# An antibody Fv against a DUF2007 domain from Bacteroidota

The binder covers a surface of a Bacteroidota DUF2007 domain-containing protein where helices meet a strand and the amino terminus. It is an antibody Fv, with its VH and VL chains each numbered sequentially.

Target sequence: MEDELKLVFTGSEIEAAFIEELLQENGIGAINRNLLSESIMAGWASGGPEDACELYVEAELAVKAEKIINDYLSSR

Starting design: VH: EVQLQQSGAELVKPGASVKLSCTASGFTSTNFYIHWVKQRPEKGLEWIGRINLGSGSTKYDPKFQDKATITADTSSNTAYLQLSSLTSEDTAVYYCAGQEDDAIDYWGQGTTLTVSS VL: DIQMTQSPASLSASVGETVTITCRASGNVFGWLAWYQQKQGKSPQLLVYNADNLADGVPSRFSGSGSGTQYSLKINSLQPEDFGSYYCQHYLNYPWTFGGGTKLEIK

This is the structural model for those sequences.
């Protein structure tokens, strides 16, 4: 069947969009889940703008994605 | 000890298809990948694609997408490489190679395919 | 797709010499790079993984180094059994690609 997804990044909508593009530039597709929008639509809210989005990748690429993300975060 | 046993040499005519096999044993990972690698006589190595033996998930180099089909039989831990519409450019040694972690660490003995009229 | 440019294509050296083989990637591979040795008529064997980790059983005269787009395999004090072909390969993303190879011959 299909491979598992793993969470590799949580952050604001702006941060998640940038990290998603960074991963795409390195050939790694990610799923961007906006948790704040989901909570508002369900009639309740949890978390704030700083935790609005989660990025998931295929499990086999997670370690590689995390290295790319961490290298970026440590260099800025 | 991980072992990869490949099927025997093949001599086939242009335009035909062939199916090569690779049986894996001795691995312990729930995620064991079989890669297929082409090597033409006195040429370098070309990555064709890979399959996850457990899930059947595949990835291919786009240049082989219309030439090669990779499948697996999970009950026998056997991966297959099917090559279609054979031409002389397909004459090569084909390796299966195993991956338990980050890199390919195990190699089969290779299968020689000769495409000749 | 990331392409691996390996140099030199061939190299002659004597037993006891030190040689260096290089690979350049067309994009950053973040250390997801391996080196393989292939002796005449045999299957490839893993020498180095993740840029600088020796595979089990590989003599310490082999070493890998590099980062980003540039990587090297160094063989100190060549032995008769070291002659053959060497390939680099990245495995950051798909497709995986090999360098063109380096044939190391005895002088």
């Amino acid at each position: 069947m299909e491979d598992e997804l793993k969470l590799v990044f949580t952050g604001s909508e702006i941060e998640a969009a940038f990290i998603e593009e960074l991963l795409q530039e390195n050939g790694i597709g990610a799923i961007n889940r906006n948790l704040l929008s989901e909570s508002i639509m369900a009639g309740w809210a949890s978390g704030g703008p700083e935790d609005a989005c989660e990025l998931y990748v295929e499990a086999e690429l997670a370690v590689k994605a995390e290295k790319i993300i961490n290298d970026y975060l440590s260099s800025r | 000890e991980v072992q990869l046993q490949q099927s025997g040499a093949e001599l086939v005519k242009p335009g035909a298809s062939v199916k090569l096999s690779c049986t894996a044993s001795g691995f312990t990972s729930t995620n064991f990948y079989i890669h297929w690698v082409k090597q033409r006589p006195e040429k370098g190595l070309e990555w064709i694609g890979r399959i996850n033996l457990g899930s059947g998930s595949t990835k291919y180099d786009p240049k082989f997408q219309d030439k090669a089909t990779i499948t697996a039989d999970t009950s026998s831990n056997t991966a297959y490489l099917q090559l279609s519409s054979l031409t002389s450019e397909d004459t090569a040694v084909y390796y299966c190679a195993g991956q338990e972690d980050d890199a390919i660490d195990y190699w089969g003995q290779g299968t020689t395919l000769t495409v000749s009229s | 797709d990331i392409q691996m440019t390996q140099s030199p294509a061939s190299l002659s050296a004597s037993v006891g010499e030190t040689v260096t083989i290089t690979c350049r990637a067309s994009g950053n591979v973040f250390g997801w790079l391996a080196w393989y040795q292939q002796k005449q008529g045999k299957s490839p064997q893993l020498l180095v993984y993740n840029a600088d980790n020796l595979a089990d059983g590989v003599p310490s005269r082999f070493s890998g180094s590099g980062s980003g787009t540039q990587y090297s395999l160094k063989i100190n004090s060549l032995q008769p059994e070291d002659f053959g072909s060497y390939y680099c390969q990245h495995y950051l993303n798909y497709p995986w690609t090999f360098g063109g190879g380096t044939k190391l011959e005895i002088k």

On the target, Met1 and the acidic Glu58 and Glu60 face VH CDR-H2. VL also reaches Glu60 and covers Asn26, Val63, Lys64, Lys67 and Ile68, all in helices. Every structure here is modeled, and every verdict on binding is a prediction from it, not a measurement. Each round is compared with the parent sequence, the best design up to that point.

## CDR-H2 and the VL loops

The first round tests VH Ser55→Asp / VL Leu92→Arg. The serine rests against target Met1, while the leucine grazes Asn26, Leu61, Lys64 and Ile68. The variant is less likely to bind, by the model, and has no reliable placement. Arginine near target Lys64 may be repelled, but the aspartate could equally be responsible.

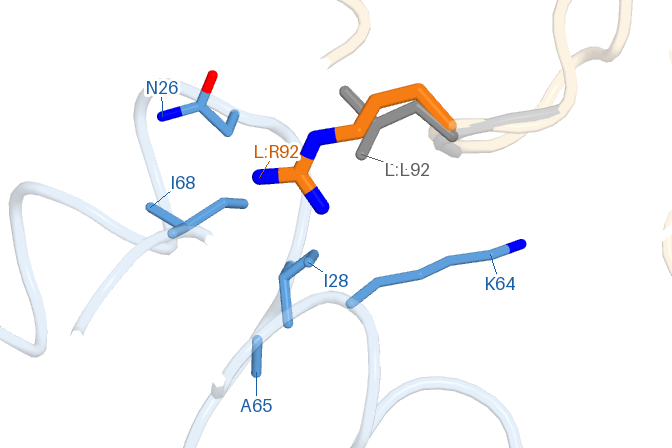
VL Leu92→Arg overlaid on the parent's pose near target Asn26, Lys64 and Ile68, with the old side chain gray, the new one orange and target residues blue. The close-ups each come from a single predicted structure, whose polar contacts are dashed; the text follows the consensus of the predictions, so the two can differ.

VH Lys59→Arg / VL Tyr91→Phe alters a lysine salt-bridged to target Glu58 and a tyrosine whose backbone hydrogen-bonds to Lys64. This pair underperforms in silico. The model cannot place it with certainty, and since both charge and backbone are preserved, the original contacts offer no explanation.

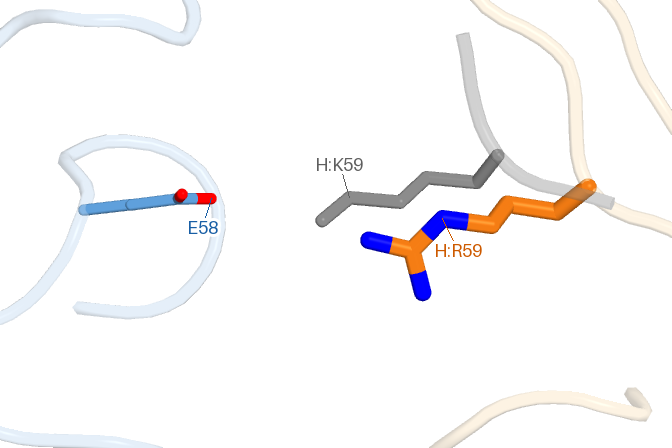
VH Lys59→Arg with target Glu58.

Next comes VH Gly56→Ser / VL Phe30→Arg / VL Leu92→Ala. The glycine has no regular partner, Leu92 lies at the margin of contact, and Phe30 sits against target Asn26, Lys67 and Ile68. The mutations are predicted to destabilize the complex, leaving its geometry uncertain. Trading a ring for a positive charge beside Lys67 is one plausible cause.

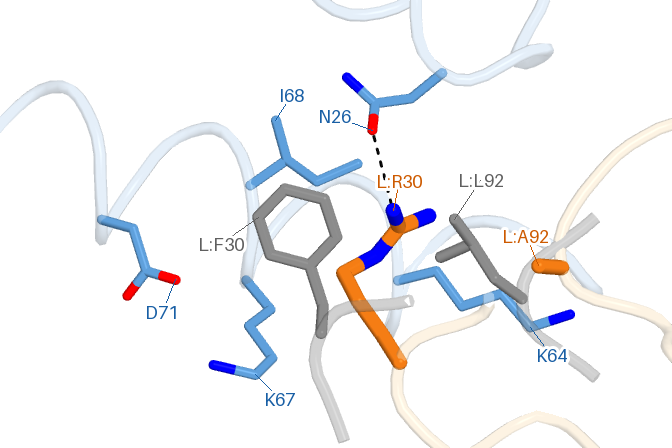
VL Phe30→Arg / VL Leu92→Ala with target Asn26, Lys64, Lys67 and Ile68.

VH Arg50→Lys / VL Phe30→His changes the same ring along with the arginine that pairs with target Glu60. By the model, binding becomes less likely, and no dependable pose emerges. Lysine offers fewer hydrogen-bond donors than arginine, and histidine is more polar than phenylalanine; either could matter.

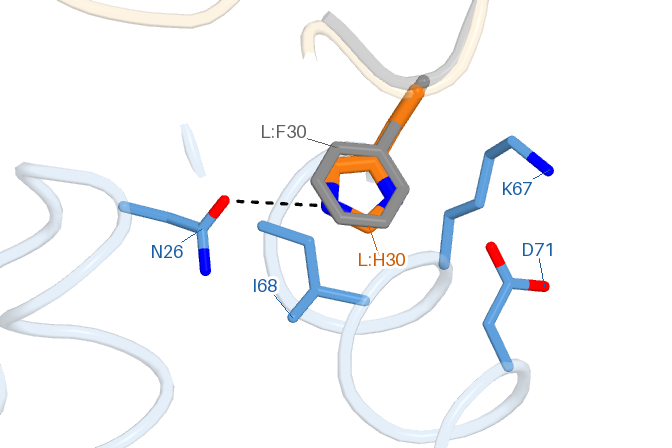
VL Phe30→His with target Asn26, Lys67, Ile68 and Asp71.

VH Ser55→Phe / VH Lys59→His / VL Phe30→Ser replaces residues touching target Met1, Glu58 and the Ile68 patch, respectively. The combination underperforms in silico, again without a trustworthy placement. Mostly neutral histidine probably pairs poorly with Glu58, and serine would cover little of the patch.

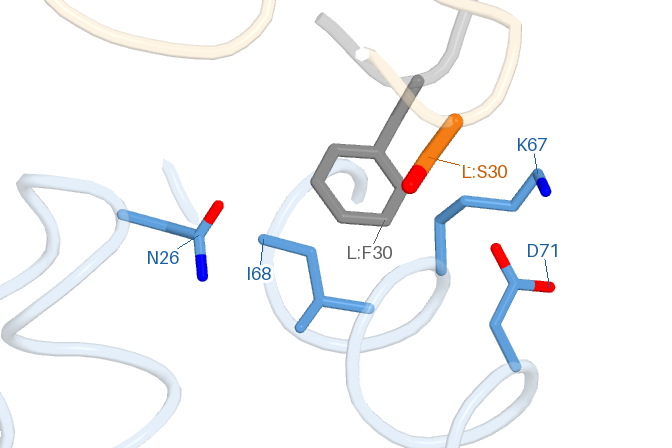
VL Phe30→Ser with target Asn26, Lys67, Ile68 and Asp71.

## Aromatic residues around target Glu60 and Lys64

VL Tyr94→Phe removes the hydroxyl from a residue that both lies against target Glu60 and hydrogen-bonds to it. The mutation is predicted to stabilize the complex and enters the parent sequence. The bond disappears, but the ring stays on Glu60, and VL Leu92 now presses against Lys64. The hydroxyl may not have repaid the cost of shedding its water, particularly as Glu60 has another partner in VH Arg50.

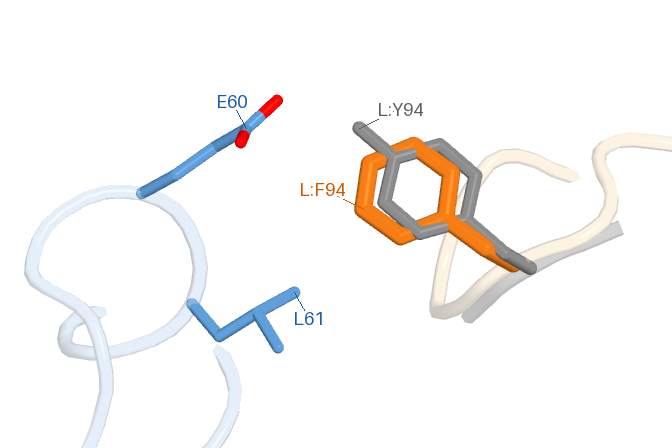
VL Tyr94→Phe with target Glu60 and Leu61.

The following round combines VH Tyr33→Phe / VH Asp105→Arg / VL Trp32→Phe. Tyr33 leans on target Glu60, Asp105 has no lasting contact, and Trp32 spans Val63, Lys64 and Lys67. The design outperforms its parent in silico, so all three mutations are retained. Both phenylalanines keep their predecessors' partners, and Arg105 makes no persistent contact. Plain rings may suit the hydrocarbon portions of these target side chains, though no mutation can be credited individually.

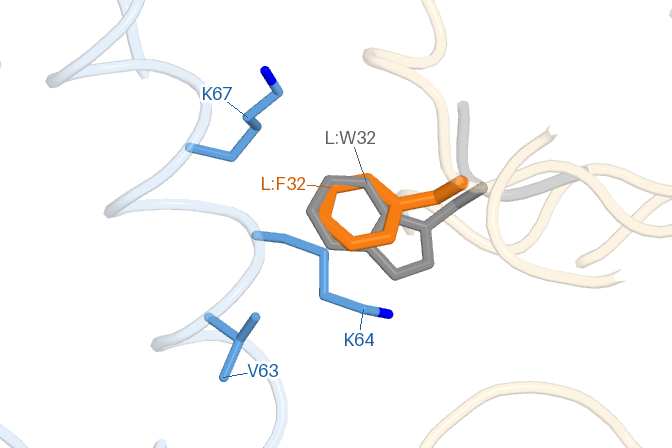
VL Trp32→Phe with target Val63, Lys64 and Lys67.

## VL against the target helices

VH Ser57→Asp / VL Phe30→Thr / VL Leu92→Ile involves a serine without a steady partner, the ring covering target Asn26, Lys67, Ile68 and now Asp71, and the leucine on Lys64. The variant is much less likely to bind, by the model, and its position is unresolved. Lost aromatic coverage would fit the earlier Phe30 replacements, although each came with other mutations.

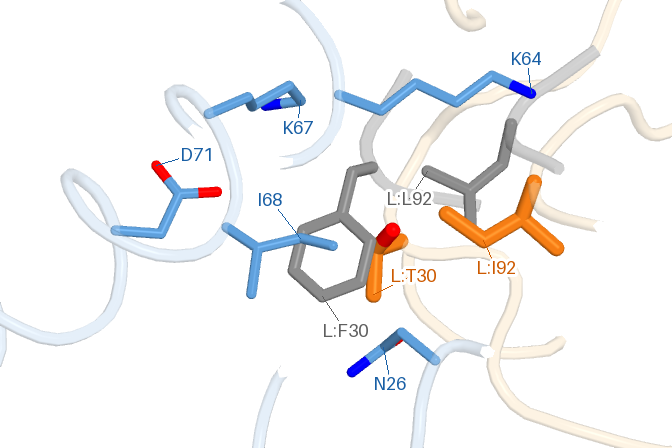
VL Phe30→Thr / VL Leu92→Ile with target Asn26, Lys64, Lys67 and Ile68.

VL Phe32→Pro / VL Asn93→Lys / VL Phe94→Leu replaces the ring across target Val63, Lys64 and Lys67, an asparagine bonded to the Asn26 backbone, and a ring on Glu60. Strong destabilization of the complex is predicted, with no credible pose. Proline may distort CDR-L1, while lysine may be too long to reproduce the asparagine's bond.

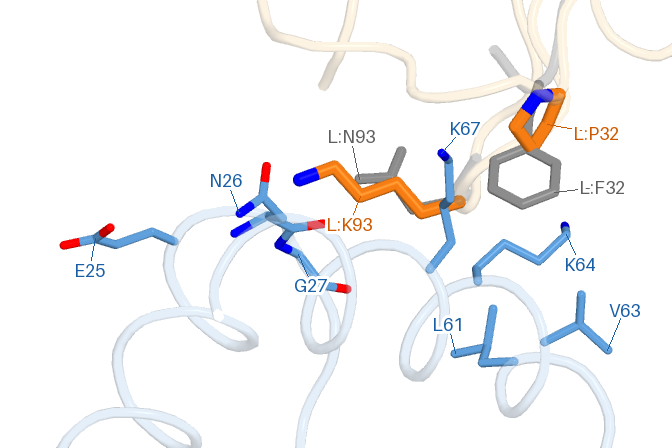
VL Phe32→Pro / VL Asn93→Lys overlaid on the parent's pose near target Asn26, Val63, Lys64 and Lys67.

## CDR-H3 and neighboring aromatic positions

VH Ala103→Val / VH Ile104→Leu changes CDR-H3 residues that have no sustained contact with the target. The pair is more likely to bind, by the model, and joins the parent sequence. Neither new side chain engages the target, but adjacent VH Asp102 now lies against Lys64, suggesting a subtle repositioning of the loop.

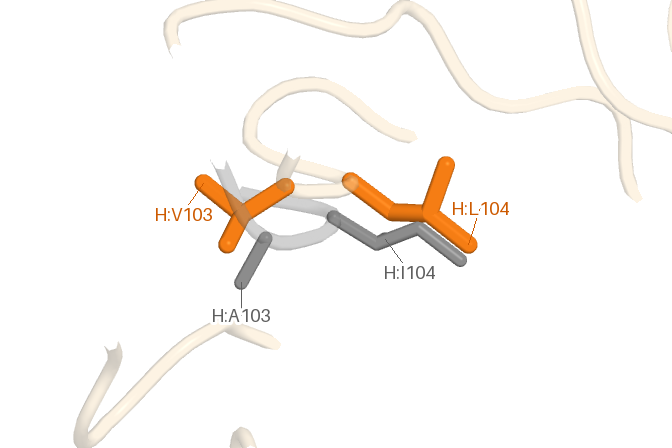
VH Ala103→Val / VH Ile104→Leu, with no target residue near enough to draw.

VL Phe32→Tyr / VL Phe94→Tyr adds hydroxyls to the ring over target Val63, Lys64 and Lys67 and to the ring now touching both Glu60 and Leu61. In silico, the result underperforms by a wide margin. Tyr94 regains its hydrogen bond to Glu60 but leaves Leu61, Tyr32 loses Val63, and VL Leu92 no longer rests on Lys64. Together with the earlier lone mutation at VL 94, this suggests that close nonpolar packing is worth more here than the hydrogen bond.

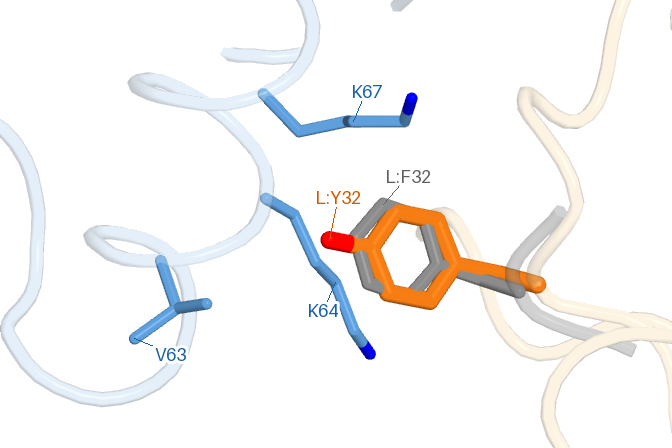
VL Phe32→Tyr with target Val63, Lys64 and Lys67.

VH Phe32→Tyr makes the same substitution in CDR-H1, at a residue with no consistent target partner. Predicted stability is essentially unchanged, and the parent sequence stands. The tyrosine likewise stays clear of the target, which probably explains the indifference.

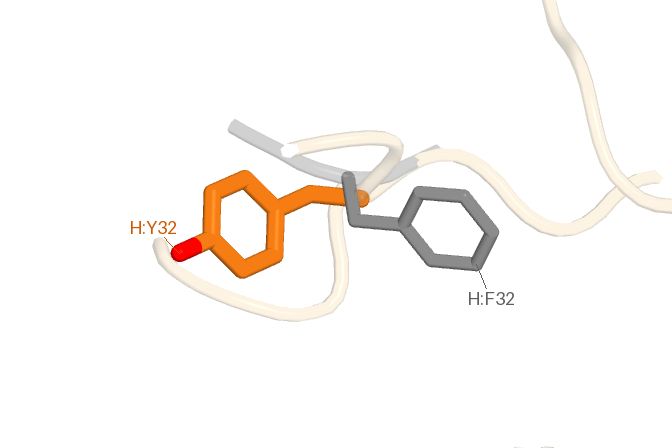
VH Phe32→Tyr, with no target residue within drawing range.

## VH and the acidic edge of the target

VH Lys59→Tyr, tested alone, replaces the lysine paired with target Glu58. It is predicted to destabilize the complex substantially. Tyrosine finds no steady partner, and VL loses the packing of Phe32 on Val63, Leu92 on Lys64 and Phe94 on Glu60, although the Leu92 backbone gains a hydrogen bond to Lys64. The salt bridge thus appears to help position the whole Fv.

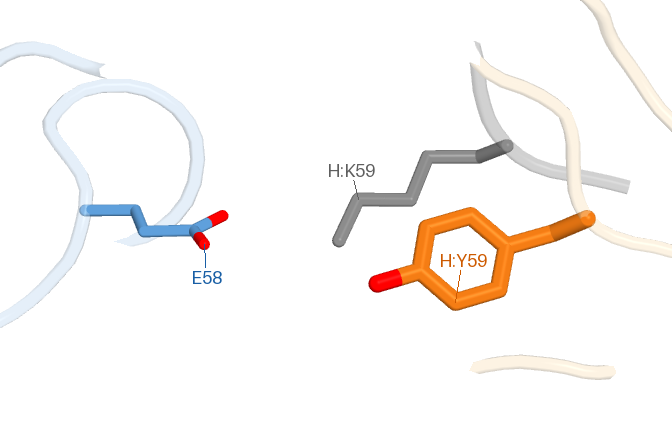
VH Lys59→Tyr with target Glu58.

VH Ser55→Gly / VH Ser57→Glu removes one serine resting on target Met1 and another that now hydrogen-bonds to Asp3. The model makes binding far less likely. Neither replacement holds a contact, the VH Lys59 bridge to Glu58 breaks, and VL Phe94 and Leu92 lose their packing on Glu60 and Lys64, while VL Leu92 and Asn93 settle against Asn26. Repulsion between the glutamate and Asp3, or extra flexibility from glycine, may shift the binder.

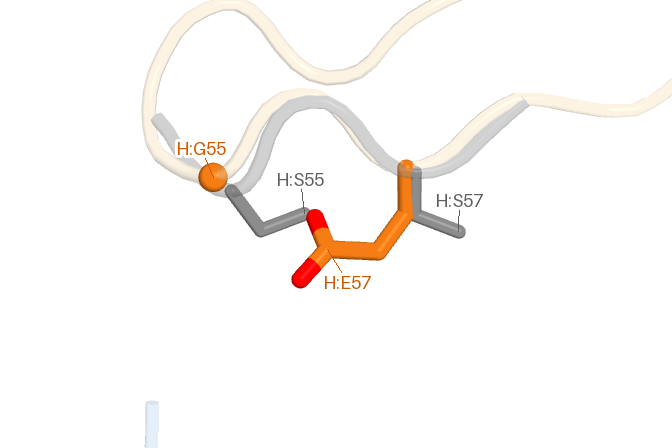
VH Ser55→Gly / VH Ser57→Glu, with the parent overlaid on the new pose and no target residue near enough to draw.

VH Ser29→Phe / VL Trp96→Gln alters CDR-H1 and CDR-L3 positions that lack stable target contacts. The variant outperforms its parent in silico and is carried forward. Neither new residue engages the target, yet VH Ser55 gains a hydrogen bond to Asp3. The effect is presumably indirect, and the contacts do not reveal its source.

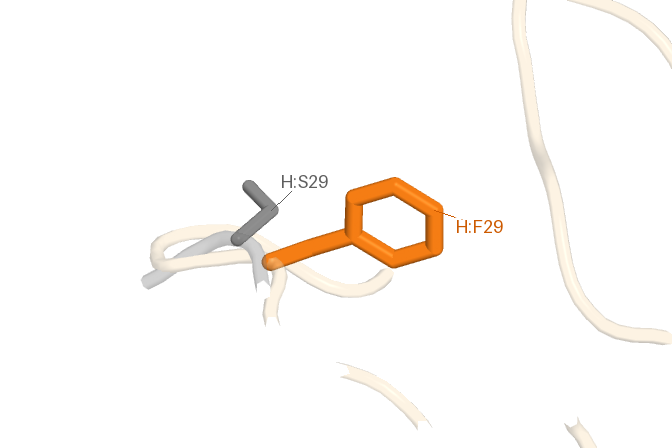
VH Ser29→Phe, with no target residue close enough to show.

## The resulting design and the target's preferences

This last variant is the best overall. Its interface is modeled with confidence, and it is predicted to be far more likely to bind than the starting design.

Final design: VH: EVQLQQSGAELVKPGASVKLSCTASGFTFTNFFIHWVKQRPEKGLEWIGRINLGSGSTKYDPKFQDKATITADTSSNTAYLQLSSLTSEDTAVYYCAGQEDDVLRYWGQGTTLTVSS VL: DIQMTQSPASLSASVGETVTITCRASGNVFGFLAWYQQKQGKSPQLLVYNADNLADGVPSRFSGSGSGTQYSLKINSLQPEDFGSYYCQHYLNFPQTFGGGTKLEIK

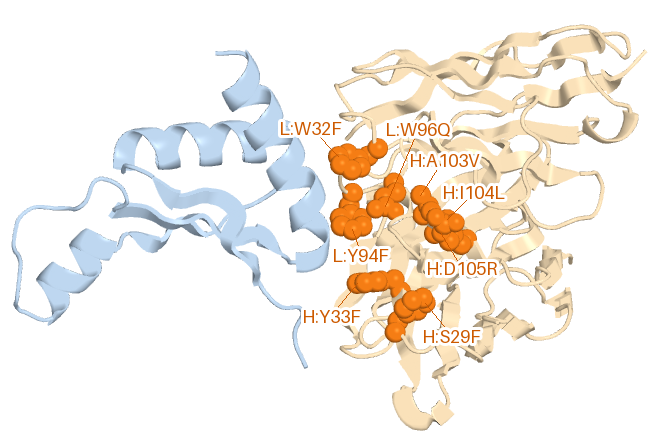
The whole final complex, with the target pale blue, the binder pale orange and side chains that differ from the start as orange spheres.

Along the target's acidic edge, the predictions favor positive charges and small hydrogen-bond donors: VH Lys59 for Glu58, VH Arg50 for Asp3 and Glu60, and serines at VH 55 and 57 for Asp3, with Ser55 also touching Met1. Over the helices they favor phenylalanine, at VL 30 for Asn26, Lys67 and Ile68, at VL 32 for Val63, Lys64 and Lys67, at VL 94 for Glu60 and Leu61, and at VH 33 for Glu60. VL Leu92, the VL Tyr91 backbone and VH Asp102 surround Lys64, while VL Asn93 holds the Asn26 backbone.

The clearest things to avoid, by the model, are losing the lysine at VH 59 and placing tyrosine at VL 94, since both were tested alone. Combined mutations also argue, less firmly, against acidic residues at VH 55 or 57, small or polar residues at VL 30, and proline or tyrosine at VL 32.